The target is a pentatricopeptide repeat-containing protein from the PACMAD clade of grasses.

Target sequence: MLEKGARPNYKTWEILTTGYVQSGQMDKATDAMKKGLSLLKNCHWRPPLELVEAIAKHLEEQGSAKDAYRYTKVLRRLSLTSLPIYKSLLRAYINAAIVPPNILAMIAKDQIIMDEEMDRLIILAGKIDITCSSTPRPSQGMQKARFALSDSL

Starting minibinder: SETEEEAFLRLATVFASVAEVRERGGSPEDYRRLSESLSPDDREFVDLLLRALRAGKLTFATFQKRFISFMASR

Here is the predicted structure of the unmutated complex.
Amino acid sequence: MLEKGARPNYKTWEILTTGYVQSGQMDKATDAMKKGLSLLKNCHWRPPLELVEAIAKHLEEQGSAKDAYRYTKVLRRLSLTSLPIYKSLLRAYINAAIVPPNILAMIAKDQIIMDEEMDRLIILAGKIDITCSSTPRPSQGMQKARFALSDSL
Amino acid sequence: SETEEEAFLRLATVFASVAEVRERGGSPEDYRRLSESLSPDDREFVDLLLRALRAGKLTFATFQKRFISFMASR
């Protein structure tokens, strides 16, 4: 390594991340991306969006909704979010059967235009919430309660 | 011996140094120092790319693509 010219900088981490992605070493790609992102306060580097999205997809596939959420929050602070990133995040929550945080507010603040697939993912995520807040239906022997419920429709 | 992770980091760091040297219009000595920082196994191929880049036979975008493909194929 050259003494001063051999120090890692943002381009080093971009190329390293890209190399790890192309070789299929996604855990190492994730670590390299995090190091590159930590430098953004000190420079105007913007990683290729497809690279950012590949890491988001990897975190979705690892099954950790928490890690996917943390990554997305870092990306939001750096203005590096996109519709595919939010899809990956939402899929991570759906696959884990965990009620996601207020992702719609995040998407709206980022001014991201949703598509039909994202609308469907939001509906699926809403089913997790409904399942968690179950209210048993009355049995047949409670017909008085049924009439009261239908009046309240 | 050098681990795969150390080799990847060395190669990525050399690439970043090439980008810097090229941007400032570096001397033949700068490019020689970059070549000498490579392992003997990597130097043979990377020197071919560097010579082609300096001769104007490759764009920097093509140089980057081929460099990364070499890195990923190790």
């Amino acid at each position: 390594m050259l003494e001063k010219g051999a120090r890692p900088n943002y381009k080093t981490w971009e190329i390293l991340t890209t190399g790890y992605v192309q070789s299929g070493q996604m855990d190492k790609a994730t670590d390299a991306m995090k190091k590159g992102l930590s430098l953004l306060k000190n420079c105007h580097w913007r990683p290729p969006l497809e690279l950012v999205e590949a890491i988001a997809k990897h975190l979705e596939e690892q099954g950790s909704a928490k890690d996917a959420y943390r990554y997305t929050k870092v990306l939001r602070r750096l203005s590096l979010t996109s519709l595919p990133i939010y899809k990956s995040l939402l899929r991570a929550y759906i696959n884990a059967a965990i009620v996601p945080p207020n992702i719609l507010a995040m998407i709206a603040k980022d001014q991201i235009i949703m598509d039909e697939e994202m609308d469907r993912l939001i509906i699926l995520a809403g089913k997790i919430d409904i399942t968690c807040s179950s209210t048993p239906r009355p049995s047949q022997g409670m017909q008085k309660a049924r009439f009261a419920l239908s009046d309240s429709l | 011996s050098e681990t795969e992770e150390e080799a990847f980091l060395r190669l990525a760091t050399v690439f970043a140094s090439v980008a810097e040297v090229r941007e400032r219009g570096g001397s033949p000595e700068d490019y020689r120092r970059l070549s000498e920082s490579l392992s003997p196994d990597d130097r043979e191929f990377v020197d071919l790319l560097l010579r082609a880049l300096r001769a104007g036979k490759l764009t920097f975008a093509t140089f980057q693509k081929r460099f990364i493909s070499f890195m990923a194929s190790r």

Every structure and every verdict on binding here comes from a computed assessment of the interface, not from measurement.

The first mutant has leucine in place of binder Phe8, which rests on target Leu16 and Tyr20, and tryptophan in place of binder Thr13, which touches target Ala6. The modelled interface deteriorates sharply, so the starting design remains the reference, the best design so far. No reliable pose emerges. Lost aromatic packing or crowding by tryptophan could be responsible, but the two cannot be separated.

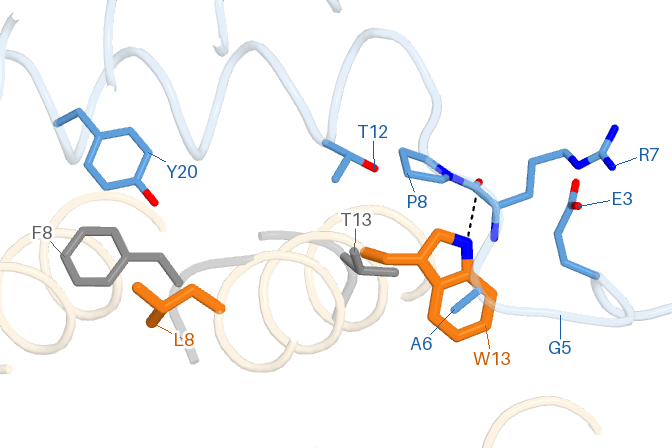
Leucine and tryptophan in place of binder Phe8 and Thr13 near target Ala6 and Tyr20, with old side chains gray, new ones orange and target residues blue. Throughout, dashed lines are the polar contacts of just the one model drawn; some don't hold up in repeat predictions, and the text doesn't count them.

Next comes glycine in place of binder Ala16, whose methyl group lies against target Lys11 and Thr12. This mutant comes out far behind in the prediction and has no dependable pose. Glycine removes the methyl and tends to loosen a helix, which may be costly in this sequence.

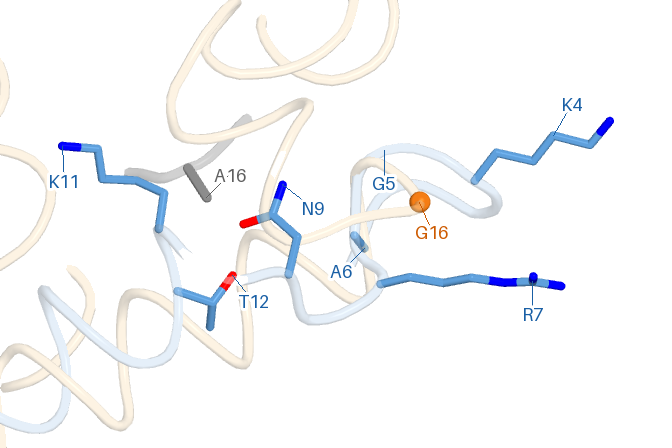
Glycine in place of binder Ala16, overlaid on the reference pose near target Asn9, Lys11 and Thr12.

Tyrosine in place of binder Phe8 adds a hydroxyl to the ring that meets target Leu16 and Tyr20. By the score, the result is greatly inferior. The binder cannot be placed with confidence, so no contacts explain the loss.

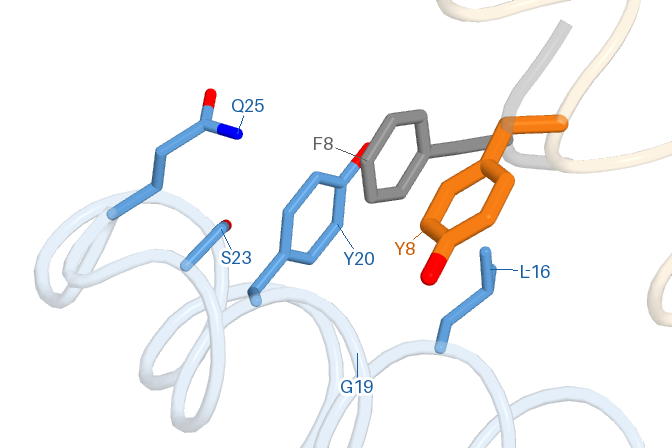
Tyrosine in place of binder Phe8, near target Leu16, Tyr20 and Ser23.

Binder Ala12 nestles among target Thr12, Ile15 and Leu16. With glutamine in its place, the modelled interface deteriorates badly and the pose becomes uncertain. A long polar side chain probably fits poorly in this tight, largely nonpolar spot.

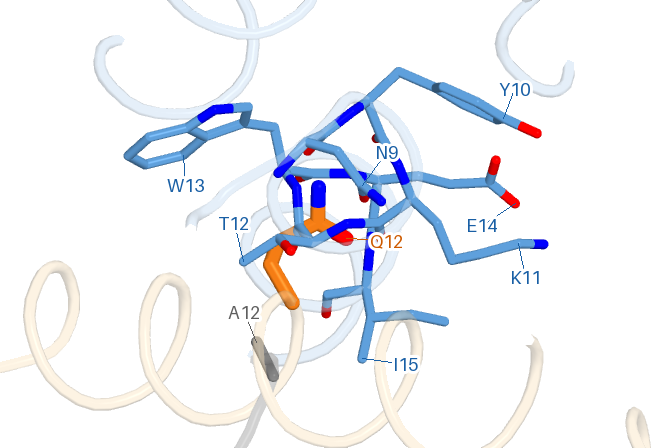
Glutamine in place of binder Ala12, overlaid on the reference pose near target Thr12 and Ile15.

Tyrosine in place of binder Phe8, the neighbour of target Leu16 and Tyr20, is now paired with glutamate in place of binder Ala61, which has no consistent target contact. The pair comes out behind in the prediction. The drop is milder than with tyrosine alone, but without a trustworthy pose the difference is unexplained.

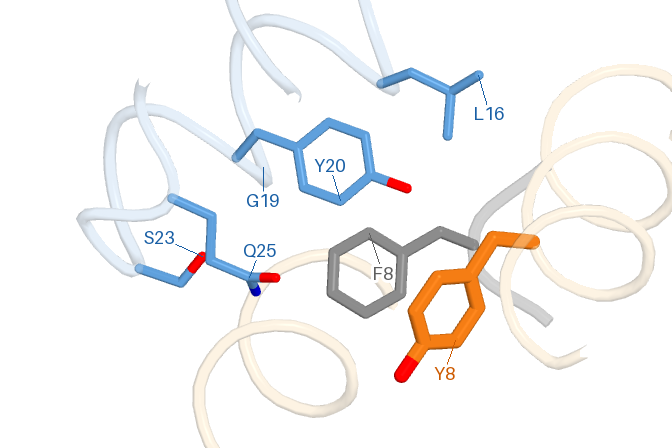
Tyrosine in place of binder Phe8 in the double mutant, near target Leu16 and Tyr20.

Another mutant puts leucine in place of binder Ser37, which touches target Met1, and phenylalanine in place of binder Gln64, which lies on target Ile15. It is far inferior by the score, with no credible pose. Both swaps replace a polar group with a larger nonpolar one, and either might disturb the fit.

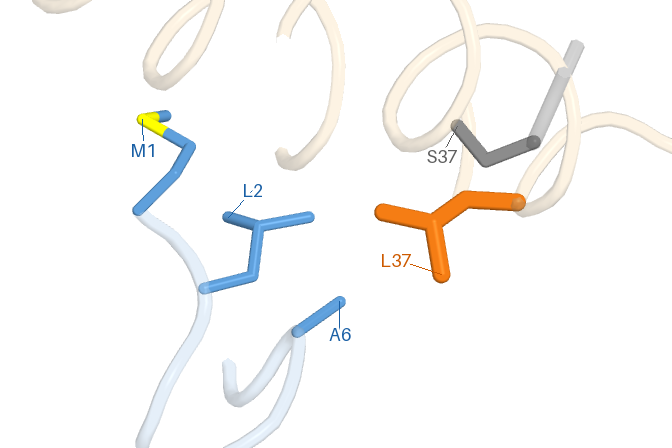
Leucine in place of binder Ser37, near target Met1, Leu2 and Ala6.

Serine in place of binder Glu4, a hydrogen-bond partner of target Gln25, comes with proline in place of binder Arg33, which has no regular contact with the target. The modelled interface deteriorates. Neither new residue engages the target, and the salt bridge from binder Glu5 to target Lys28 disappears. Serine may be too short to reach Gln25, while proline may strain the binder's second helix.

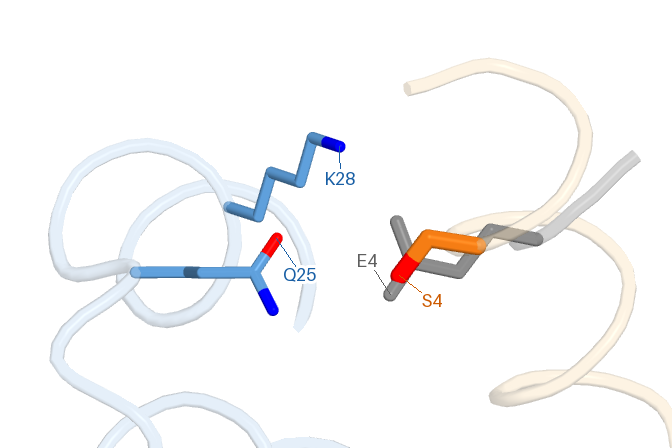
Serine in place of binder Glu4, near target Gln25 and Lys28.

Binder Glu5 forms a salt bridge with target Lys28, and binder Phe8 sits on target Leu16 and Tyr20. The next mutant has aspartate in place of Glu5 and tyrosine in place of Phe8. It comes out ahead in the prediction and becomes the reference.

Asp5 keeps the salt bridge and adds a hydrogen bond to target Tyr20. Tyr8 retains the ring's contacts, reaches target Gly19 and hydrogen-bonds to target Ser23. Since tyrosine alone fares badly, the shorter acid may supply the gain or help the ring settle, though aspartate is not tested by itself.

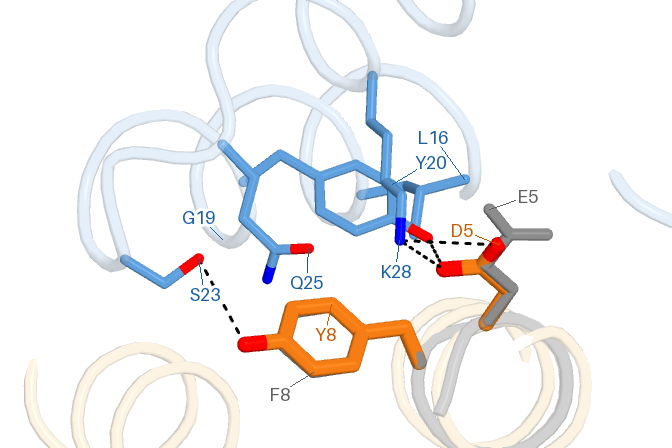
Aspartate and tyrosine in place of binder Glu5 and Phe8, near target Tyr20, Ser23 and Lys28.

Binder Ala72, on the fourth helix, only grazes target Gly19, Gln22 and Ser23. With methionine in its place, the modelled interface improves greatly, and this mutant takes over as the reference.

Met72 lies against target Gly19 and Tyr20. Glycine leaves an open patch on a helix surface, which a long, flexible, nonpolar side chain can plausibly cover. Nearby packing adjusts: binder Met71 picks up target Leu16 as binder Tyr8 leaves it, and binder Ile68 loses target Gln22.

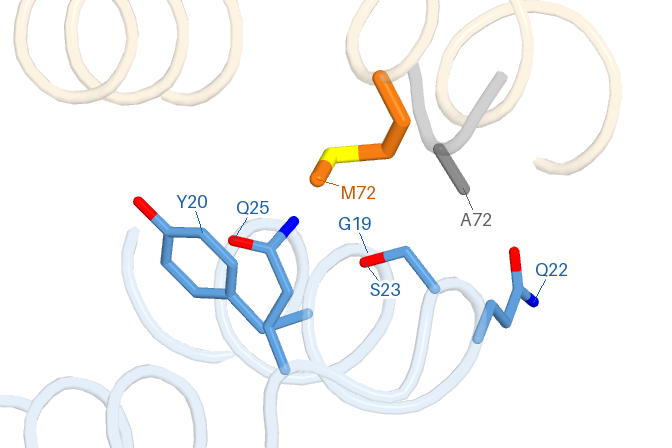
Methionine in place of binder Ala72, near target Gly19, Tyr20, Gln22 and Ser23.

On this background come glutamine in place of binder Ala12, which touches target Thr12 and Ile15, and phenylalanine in place of binder Gln64, also on Ile15. The mutant falls far behind in the prediction and lacks a reliable pose. Glutamine at 12 is damaging alone in the starting design and could account for this, leaving phenylalanine's share unknown.

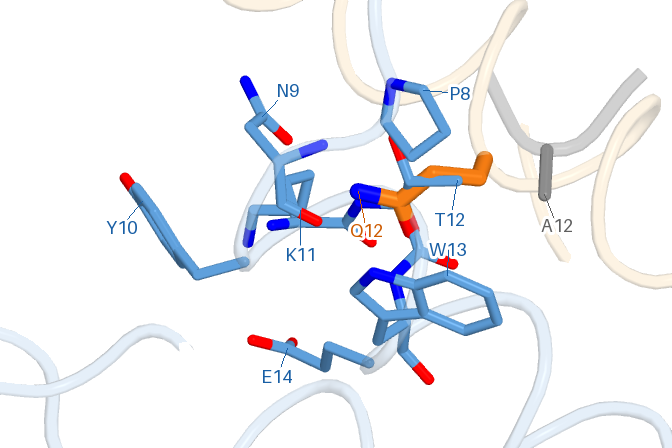
Glutamine in place of binder Ala12, overlaid on the reference pose near target Lys11, Thr12 and Trp13.

The following mutant combines glycine in place of binder Ala16, still against target Lys11 and Thr12, with tyrosine in place of binder Arg22, which makes no lasting target contact. It is superior by the score, and both swaps pass into the reference.

The Gly16 backbone hydrogen-bonds to target Asn9, and the backbone of binder Ala12 to target Thr12. Binder Ala19 gains target Lys11 and Trp45, while Tyr22 stays out of contact. Losing the methyl may let the first helix approach more closely. Because the same glycine is harmful in the starting design, any benefit seems to depend on Tyr22, the earlier swaps, or both.

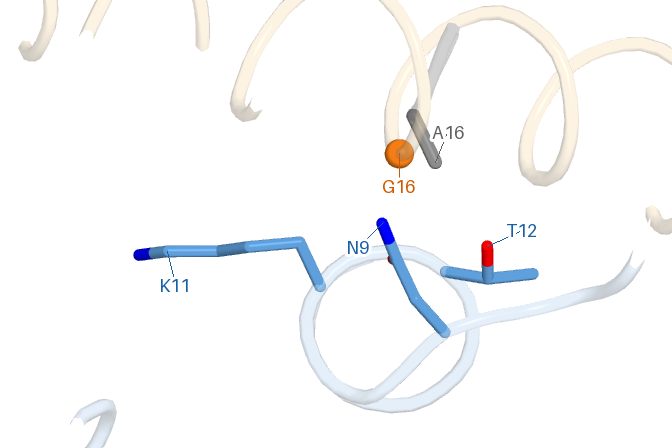
Glycine in place of binder Ala16, near target Asn9, Lys11 and Thr12.

In this reference, binder Gln64 hydrogen-bonds to target Glu14 and touches Ile15, while binder Ile68 covers target Ile15 and Thr18. With leucine in place of Gln64 and alanine in place of Ile68, the modelled interface deteriorates severely.

Neither replacement holds a contact, and the binder shifts. Its Ala12 loses target Thr12 and its Phe15 loses target Lys11, although its Glu23 gains a salt bridge to that lysine. Removing a hydrogen bond and nonpolar bulk together probably unseats the fourth helix.

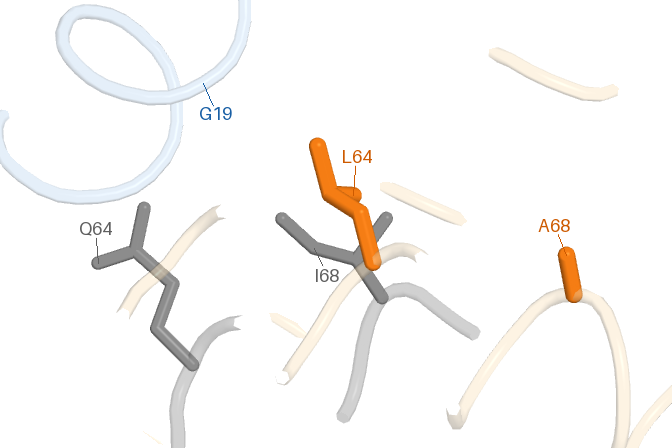
Leucine and alanine in place of binder Gln64 and Ile68, with the old binder overlaid on the new pose and target Gly19 drawn.

Binder Phe15 leans on target Lys11 and Ile15. Binder Glu23 hydrogen-bonds to target His44 and Trp45 and lies against the latter's ring. Isoleucine in place of Phe15, with proline in place of Glu23, proves inferior by the score.

The isoleucine keeps both partners, but proline holds none. Binder Ala19 also loses target Trp45, and binder Phe67 loses target Ile15, despite a few new contacts elsewhere. Proline may distort the helix beside Trp45, though the smaller residue at 15 could contribute.

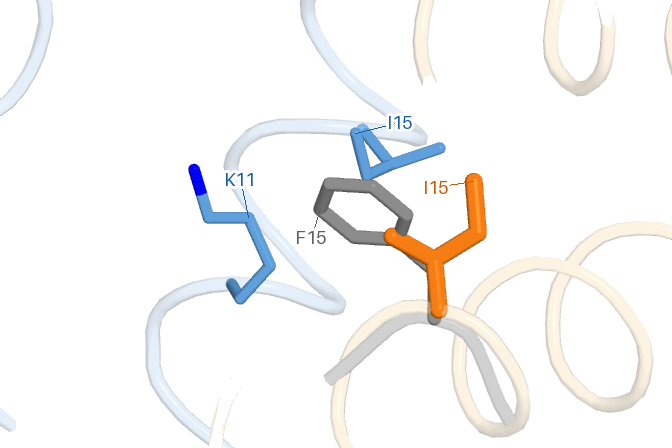
Isoleucine in place of binder Phe15, near target Lys11 and Ile15.

The same sites next receive methionine in place of Phe15, the partner of target Lys11 and Ile15, and arginine in place of Glu23, the partner of target His44 and Trp45. The prediction puts this mutant far behind.

Met15 keeps only Ile15, and Arg23 merely touches His44. Binder Glu20 loses target Trp45, binder Phe67 loses target Ile15, and binder Gln64 loses its bond to target Glu14. The missing ring, the reversed charge or both may be responsible.

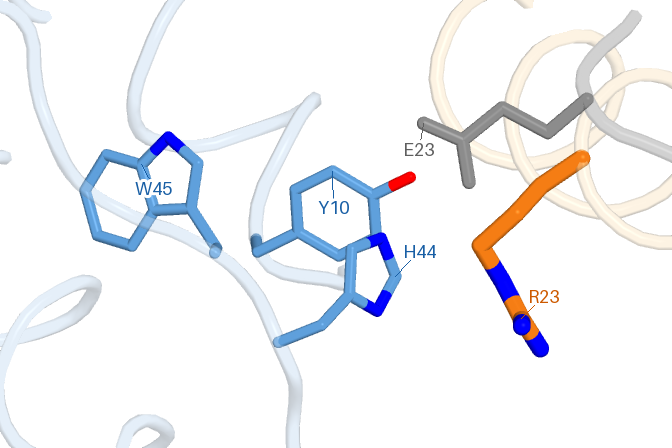
Arginine in place of binder Glu23, near target His44 and Trp45.

Isoleucine in place of binder Leu9, which rests on target Trp13, accompanies asparagine in place of binder Gly16, whose backbone bonds to target Asn9. Here the modelled interface deteriorates steeply.

Ile9 still meets Trp13, and Asn16 bonds to Asn9. However, binder Ala12 loses its backbone bond to target Thr12, binder Phe15 leaves target Lys11, and binder Asp5 no longer lies against target Lys28. A side chain at 16 may push the helix outward, but isoleucine's branching could also alter its seating.

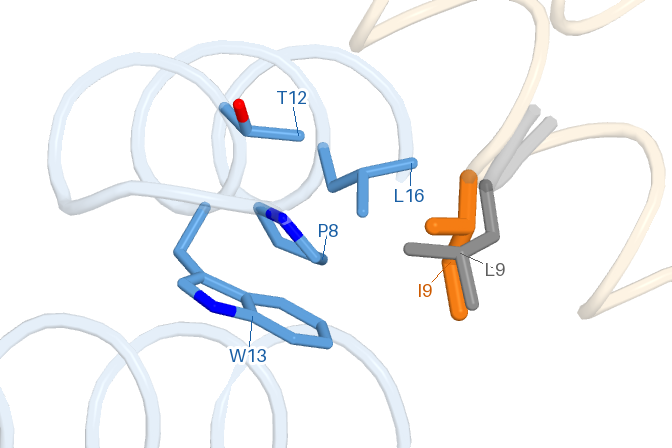
Isoleucine in place of binder Leu9, near target Trp13 and Leu16.

Binder Tyr8 by now touches only target Tyr20. With leucine in its place, the mutant is about level in the prediction, and the reference keeps tyrosine. Leu8 preserves that contact, while binder Ala12 loses target Ile15 and binder Ala19 and Glu20 lose target Trp45. Nonpolar bulk appears sufficient at position 8 in this background.

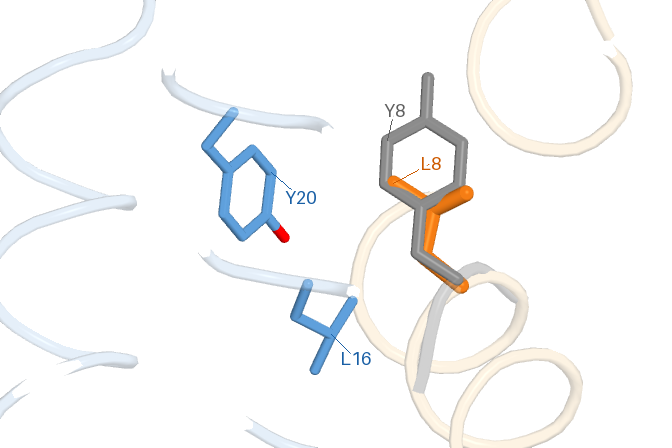
Leucine in place of binder Tyr8, near target Leu16 and Tyr20.

Aspartate in place of binder Glu23 shortens the acid that bonds to target His44 and Trp45. The modelled interface is essentially unchanged, so glutamate stays. Asp23 still touches Trp45 but makes neither hydrogen bond, and binder Glu20 loses its contact with that ring. Those bonds therefore seem dispensable, at least while an acid remains beside Trp45.

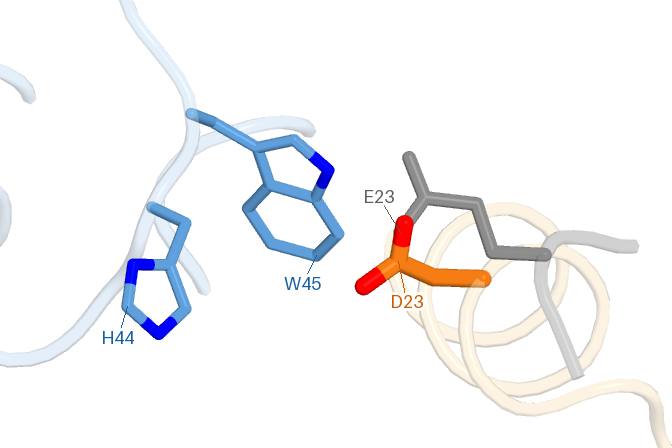
Aspartate in place of binder Glu23, near target His44 and Trp45.

The best design overall carries Asp5, Tyr8, Gly16, Tyr22 and Met72. Its interface is confidently modelled and far superior to the start by the score.

Final minibinder: SETEDEAYLRLATVFGSVAEVYERGGSPEDYRRLSESLSPDDREFVDLLLRALRAGKLTFATFQKRFISFMMSR

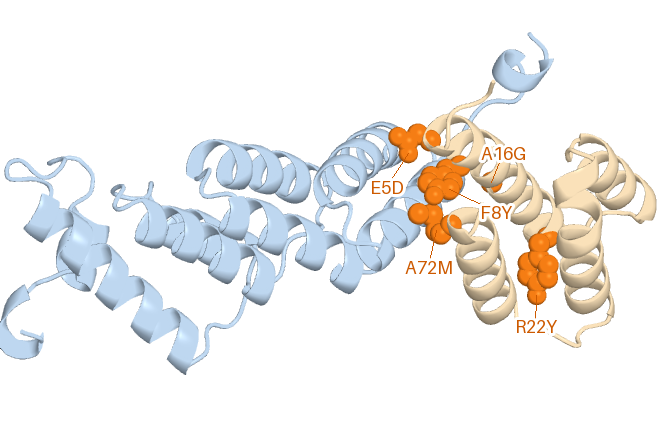
The final complex, with the target pale blue, the binder pale orange and side chains that differ from the start as orange spheres.

The predictions favor a binder whose first and fourth helices cover the target's helical surface from Lys11 to Tyr20. Binder Phe15, Phe67, Ile68 and Met71 gather on target Ile15, and binder Leu9 meets target Trp13. A long nonpolar residue at binder position 72, over target Gly19, gives the clearest single gain. Position 8 accepts tyrosine or leucine against target Tyr20 once the other retained swaps are present. Small residues suit the closest approach: alanine at 12 and, only in the improved background, glycine at 16.

Around this core, the predictions favor aspartate at binder position 5 for target Lys28 and Tyr20, glutamine at 64 for target Glu14, and either acid at 23 beside target Trp45. They disfavor glutamine at 12. With less certainty, since the swaps come in pairs, they also disfavor asparagine at 16, nonpolar residues at 64, trimming Ile68, replacing the Phe15 ring, arginine at 23 and prolines within helices.